# Side-chain swaps in a nanobody against ParM

The target was the chromosome segregation protein ParM from Alteromonadales: MRISKTQKDVLLVLYHILSKGVLRPIPSADLLAMINSSRDKALAASNFRVSCHTLADNGLIQLTRGSGLQLQWQLTQEGIKMTTPLYAAWINPLKT

The starting nanobody, numbered sequentially along its chain, was: EVQLVESGGGLVQAGGSLRLSCVASGITIEYNVLAWYRQPPGNERDWVATIIGVITNYADSVKGRFTVSRDNAKNTLYLQMNSLEPEDTATYYCWDYVRQIWGQGTLVTVSS

Predicted complex (target, then binder):
Amino acid sequence: MRISKTQKDVLLVLYHILSKGVLRPIPSADLLAMINSSRDKALAASNFRVSCHTLADNGLIQLTRGSGLQLQWQLTQEGIKMTTPLYAAWINPLKT
Amino acid sequence: EVQLVESGGGLVQAGGSLRLSCVASGITIEYNVLAWYRQPPGNERDWVATIIGVITNYADSVKGRFTVSRDNAKNTLYLQMNSLEPEDTATYYCWDYVRQIWGQGTLVTVSS
């Protein structure tokens, strides 16, 4: 399966948040803000939303509703499986 | 049915060690994010440690004393607790991220 740069960023940031001990689903606005904190050019909310729904359709993330009915995202087991080697390469690029 | 069962809690003197286990059934722990939380008496549930892939992370209060690990073949998550302090007294829960479920908890009491 081909993963776009935006989709990869979503997966990597979700994985990173988990590695820091934040194990609840993440609101869309917070996830987008985290992705944009490391980008030179901010990802538009509409493109972010399309990418999240594409990842969900592919079974890599899933949507939940949190308090106040906000959209929240979490990795699925398949998403964790796919992202694990990507994250390992991301944190240790000299091992590639 | 998905279930998490913690065990290994008990009474231990300060400076002692315990190993907690969390056995998962109905779900594999492989390609999953697993964590330990604890709830001191009368307080909120606090994060203790997380394992995802080979990456582990710990709350500052337990770093260097606690080690999280897993055995995928036994579908079991472990927490090795060393140099226990009275402040470690709590009910310890395992958490499965994929299913968003808690175990029933195991009580750890550290006496001075």
């Amino acid at each position: 399966m081909r993963i776009s740069k935006t989709q990869k960023d979503v997966l990597l940031v979700l994985y990173h948040i988990l590695s820091k001990g934040v194990l609840r689903p993440i609101p869309s606005a917070d996830l987008l803000a985290m992705i944009n904190s490391s980008r030179d050019k901010a990802l538009a909310a509409s493109n972010f939303r399309v990418s999240c729904h594409t990842l969900a359709d592919n079974g890599l993330i899933q949507l939940t509703r949190g308090s106040g009915l906000q959209l929240q995202w979490q990795l699925t087991q398949e998403g964790i499986k796919m992202t694990t080697p990507l994250y390992a390469a991301w944190i240790n690029p000299l091992k590639t | 049915e998905v279930q998490l069962v913690e065990s290994g809690g008990g009474l231990v003197q300060a400076g002692g060690s315990l190993r907690l286990s969390c056995v998962a059934s109905g779900i594999t722990i492989e390609y999953n994010v697993l964590a330990w939380y604890r709830q001191p008496p009368g307080n909120e549930r606090d994060w203790v440690a997380t394992i995802i892939g080979v990456i582990t992370n710990y709350a500052d209060s337990v770093k260097g004393r606690f080690t999280v690990s897993r055995d995928n073949a036994k579908n079991t998550l472990y927490l090795q607790m060393n140099s226990l302090e009275p402040e470690d007294t709590a009910t310890y829960y395992c958490w499965d991220y994929v299913r968003q479920i808690w175990g029933q908890g195991t009580l750890v009491t550290v006496s001075s």

Every structure and binding effect described here was computed, so each is a plausible prediction rather than a measurement.

## Trial 1: V33L

The short version for V33L in CDR1: weaker predicted binding. Valine lay against target L18, and leucine also reached L23. However, binder Y97 lost its packing with target L23, Q74 and L75, despite a new hydrogen bond to Q74. The longer side chain may have crowded the tyrosine.

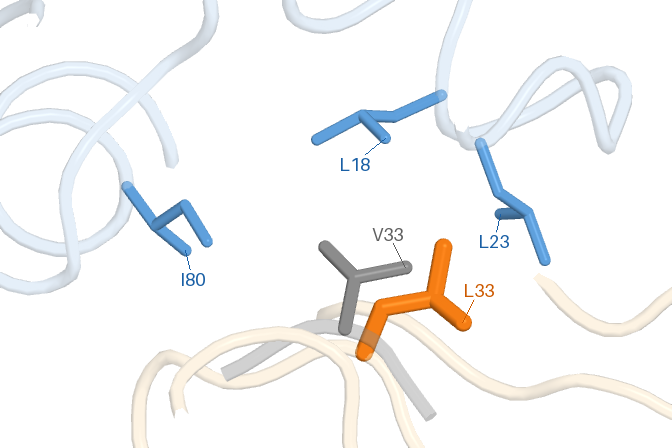
V33L beside target L18, L23 and I80, with the old side chain gray, the new one orange and target residues blue. In every panel, a dashed line is a polar contact in that particular model; some don't hold up in repeat predictions, and the text doesn't count them.

## Trial 2: N32E

N32E in CDR1 made the binder far less sticky in the model. Asparagine had only grazed target Q77 and I80, yet glutamate left no reliable bound arrangement. A longer, charged side chain may have fitted poorly beside the nonpolar I80.

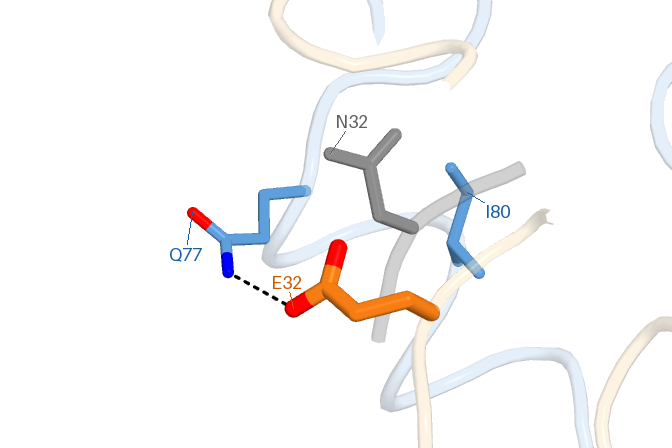
N32E near target Q77 and I80.

## Trial 3: Y97V

The predicted effect of Y97V in CDR3 was much weaker binding. Tyrosine nestled among target L18, L23, Q74, L75 and I80. Its backbone hydrogen-bonded to Q74, and its side chain to the L75 backbone. Valine, with neither that reach nor a hydroxyl, gave no convincing complex.

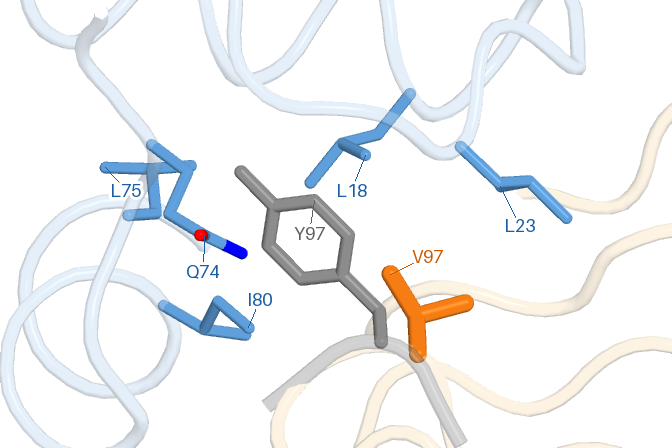
Y97V among target L18, L23, Q74, L75 and I80.

## Trial 4: W95E and Y97D

For W95E with Y97D, the forecast was far worse binding. Both CDR3 rings had touched target L23, and with acids in their place the model could not dock the binder reliably. Burying charges against leucines is costly, though neither swap's share could be separated.

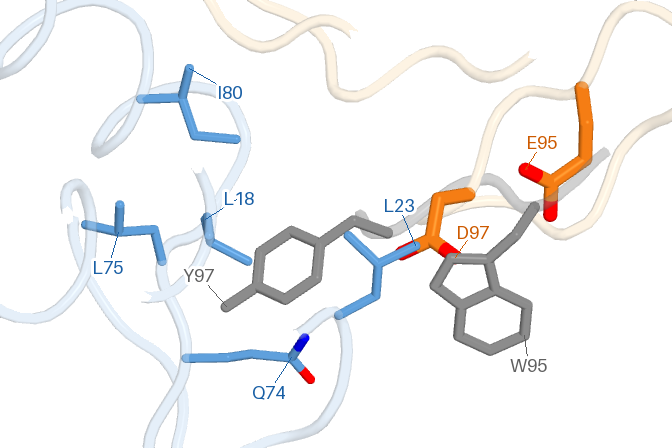
W95E and Y97D with target L18, L23, Q74, L75 and I80.

## Trial 5: I52Y and Y97L

I52Y in CDR2, together with Y97L, left the binder much less sticky in the prediction. I52 had rested on the target helix at Y15, L18 and S19, and the variant had no trustworthy placement. Added bulk there, loss of the tyrosine at 97, or both could have been responsible.

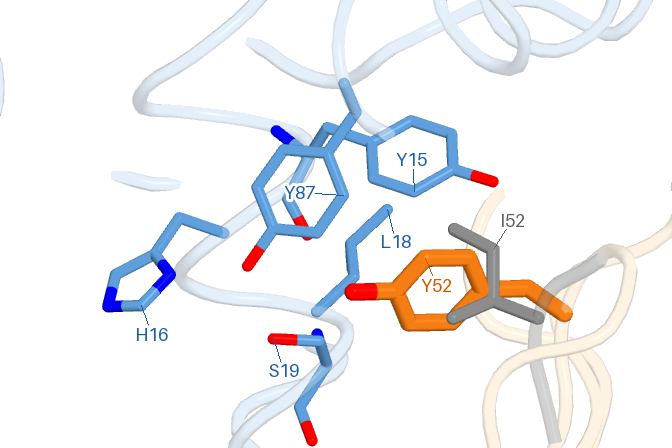
I52Y laid onto the earlier design's pose, near target Y15, H16, L18, S19 and Y87.

## Trial 6: T50V

The expected effect of T50V in CDR2 was stronger binding, and it became the baseline. Threonine only brushed target L18, G21 and L23, whereas valine settled against L23. Trading a hydroxyl for a methyl kept the shape and probably suited this greasy patch better.

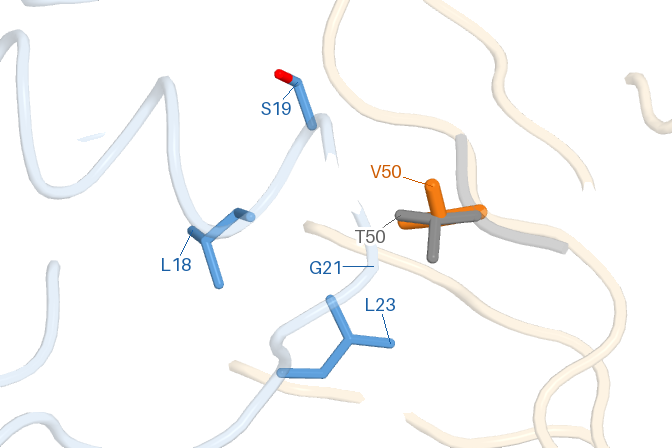
T50V facing target L18, S19, G21 and L23.

## Trial 7: G53P

In brief, G53P in CDR2 improved predicted binding and joined T50V in the baseline. Glycine had skimmed target Y15 and T84, while proline pressed against I80 and T84, probably stiffening the loop too. Binder V54 gained target Y15 and Y87, and Y97 picked up I80. In exchange, binder V33, I52 and I55 let go of I80, L18 and Y87, respectively.

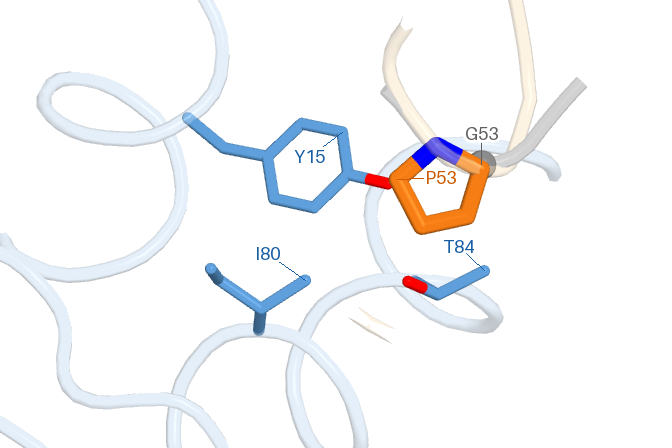
G53P beside target Y15, I80 and T84.

## Trial 8: I55M and Y97N

I55M in CDR2, paired with Y97N, rendered the modelled binder less sticky. Methionine touched target S19 as isoleucine had. Asparagine kept L23 and the backbone hydrogen bond to Q74 but lost the tyrosine's other contacts, and binder Q100 lost its bond to the L23 backbone. New bonds from binder V98 to Q62 and R99 to Q77 apparently did not compensate.

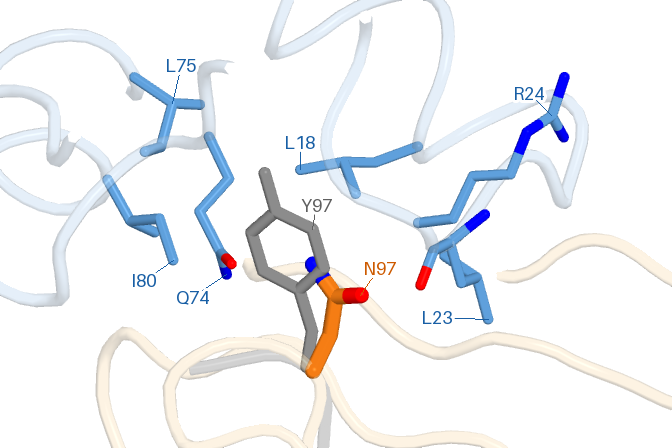
Y97N among target L18, L23, R24, Q74, L75 and I80.

## Trial 9: Y31W and I55F

With Y31W in CDR1 and I55F, predicted binding became neither stronger nor weaker, so the baseline stayed. Tryptophan kept the tyrosine's contact with target K81 and added T84, while phenylalanine still met only S19. The larger side chains found little extra surface.

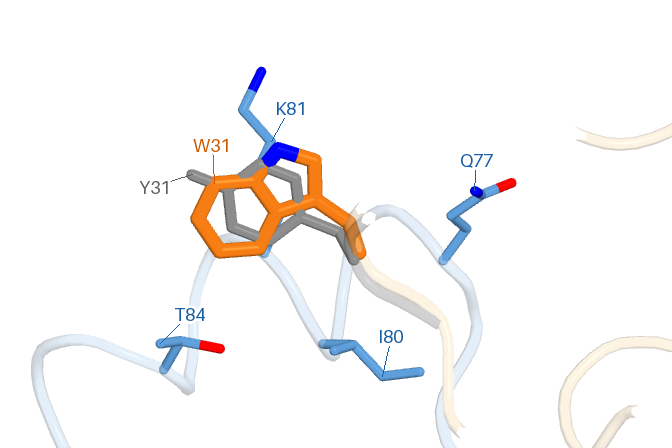
Y31W near target Q77, I80, K81 and T84.

## Trial 10: Y97W and V98I

The short version for Y97W with V98I in CDR3: much worse predicted binding. Tryptophan reached target R24 but lost L75, I80 and the tyrosine's hydrogen bonds. Isoleucine stayed against Q77 without valine's backbone bond to Q74. Binder Y37 and Q100 also lost their hold on the target's L23 loop, suggesting that the added bulk unseated CDR3.

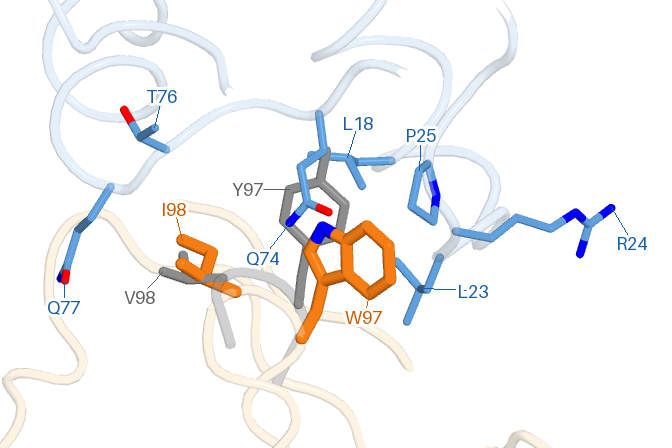
Y97W and V98I with target L18, L23, R24, P25, Q74, T76 and Q77.

## Trial 11: R99S

R99S in CDR3 made the binder far less sticky in the model. Neither arginine nor serine touched the target consistently, so the contacts did not explain the drop.

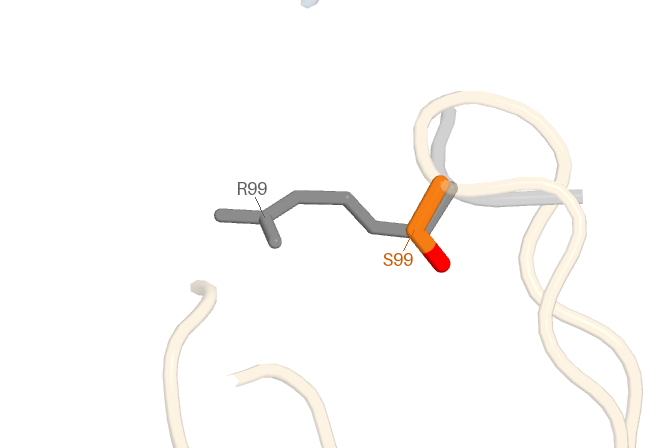
R99S, with no target residue close enough to draw.

## Trial 12: V54D

V54D in CDR2 was predicted to leave binding about the same and was not kept. Valine lay against target Y15, T84 and Y87, whereas aspartate merely grazed Y15 and T84. Binder I55 took over Y87, perhaps offsetting the loss.

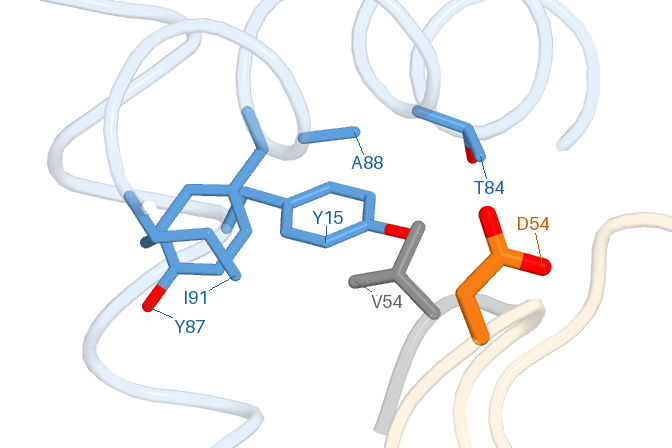
V54D near target Y15, T84, Y87, A88 and I91.

## Trial 13: Y31F and V98T

For Y31F with V98T, the forecast was far worse binding. Phenylalanine retained target K81 and threonine retained Q77. However, the backbone hydrogen bonds from binder position 98 to Q74 and from E30 to Q77 disappeared. These modest swaps may have disturbed how the loops sat, though neither was tested alone.

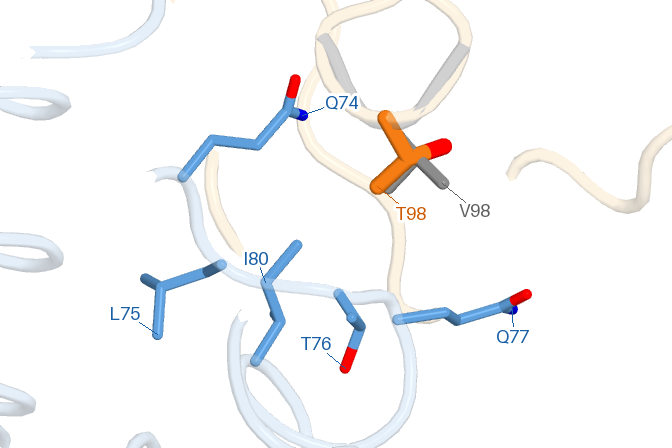
V98T beside target Q74, L75, T76, Q77 and I80.

## Trial 14: T28S

T28S in CDR1 left the modelled binder no more or less sticky, and the baseline kept threonine. Serine preserved the backbone hydrogen bond to target Q77 but lost the side-chain one, which therefore seemed dispensable.

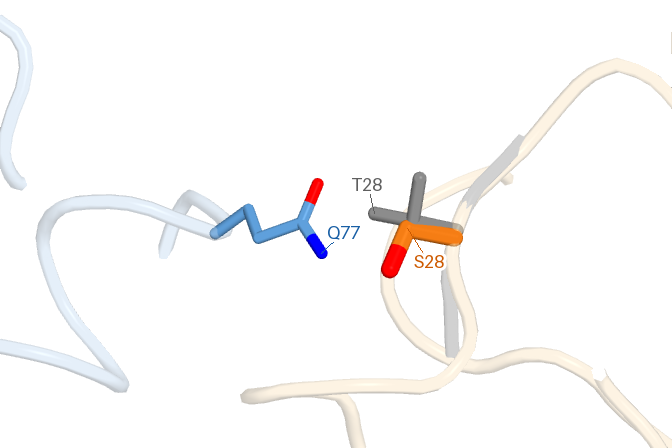
T28S next to target Q77.

## Trial 15: V33Y and V98N

The expected effect of V33Y with V98N was much weaker binding. The valines had met target L18 and Q77, respectively, and the variant gave no dependable complex. Crowding at 33 would fit the earlier leucine result, but the polar swap at 98 could also have contributed.

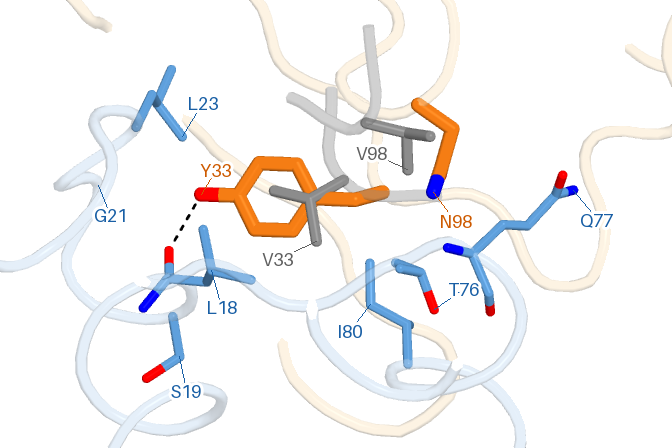
V33Y and V98N with target L18, S19, G21, L23, T76, Q77 and I80.

## Trial 16: I55R and V98A

In brief, I55R with V98A gave far worse predicted binding. Arginine replaced packing against target S19 with a hydrogen bond but brought positive charge close to K20. Alanine's backbone bonded to Q62 and Q74, while the packing against Q77 was lost. Repulsion and lost packing were both plausible causes.

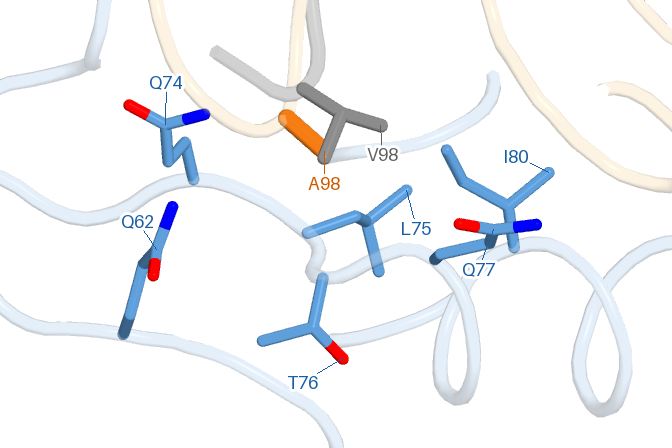
V98A near target Q62, Q74, L75, T76, Q77 and I80.

## Trial 17: I52G and I55F

I52G with I55F made the binder stickier in the model, and both entered the baseline. Glycine gave up isoleucine's contacts with target Y15 and S19, and binder V54 lost Y87. Phenylalanine, however, spread across Y15, L18 and S19. In trial 9, with I52 present, it had reached only S19, so glycine probably made room for the ring.

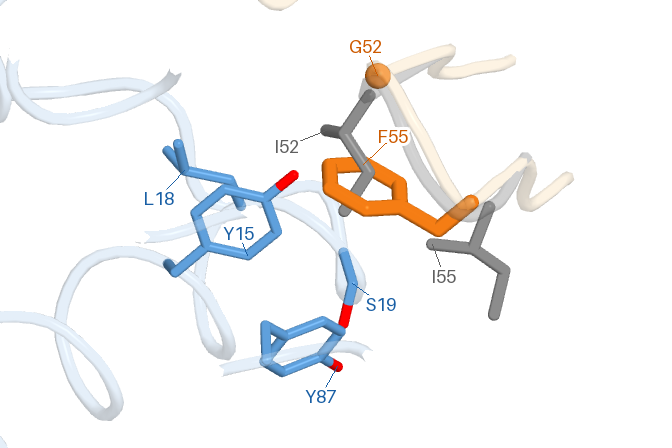
I52G and I55F against target Y15, L18, S19 and Y87.

## Trial 18: Y31N

Y31N had no clear effect on predicted binding and was not carried forward. Asparagine lay against target K81 as tyrosine had, suggesting that this contact needed no aromatic ring.

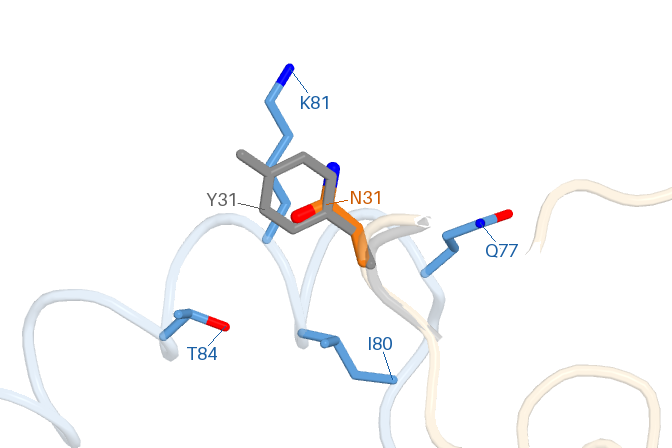
Y31N near target Q77, I80, K81 and T84.

## What ParM wanted from a binder

The best design came from trial 17 and carried T50V, I52G, G53P and I55F, all in CDR2. It had a confidently modelled interface and far better predicted binding than the start.

Its sequence was: EVQLVESGGGLVQAGGSLRLSCVASGITIEYNVLAWYRQPPGNERDWVAVIGPVFTNYADSVKGRFTVSRDNAKNTLYLQMNSLEPEDTATYYCWDYVRQIWGQGTLVTVSS

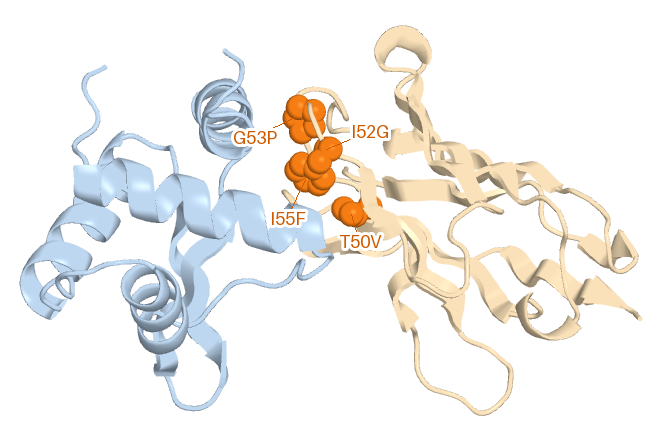
The final complex, with the target pale blue, the binder pale orange and the changed side chains as orange spheres.

The predictions favored close nonpolar packing around target L18, L23 and I80, edged with hydrogen bonds. Binder Y97 was central, offering a ring for that surface and a hydroxyl for the L75 backbone, and every variant replacing it fared worse. Binder W95 and Q100 held the L23 loop, while the backbones of T28 and E30 bonded to Q77.

In CDR2, the model preferred valine at 50 against target L23, proline at 53 against I80 and T84, and glycine at 52 paired with phenylalanine at 55 over the Y15 helix. Binder positions 28, 31 and 54 tolerated the polar replacements tried.

The predictions argued against enlarging binder V33, putting glutamate at 32 or replacing R99 with serine. On the weaker evidence of paired swaps, they also favored keeping V98 and avoiding both acids near target L23 and positive charge beside K20.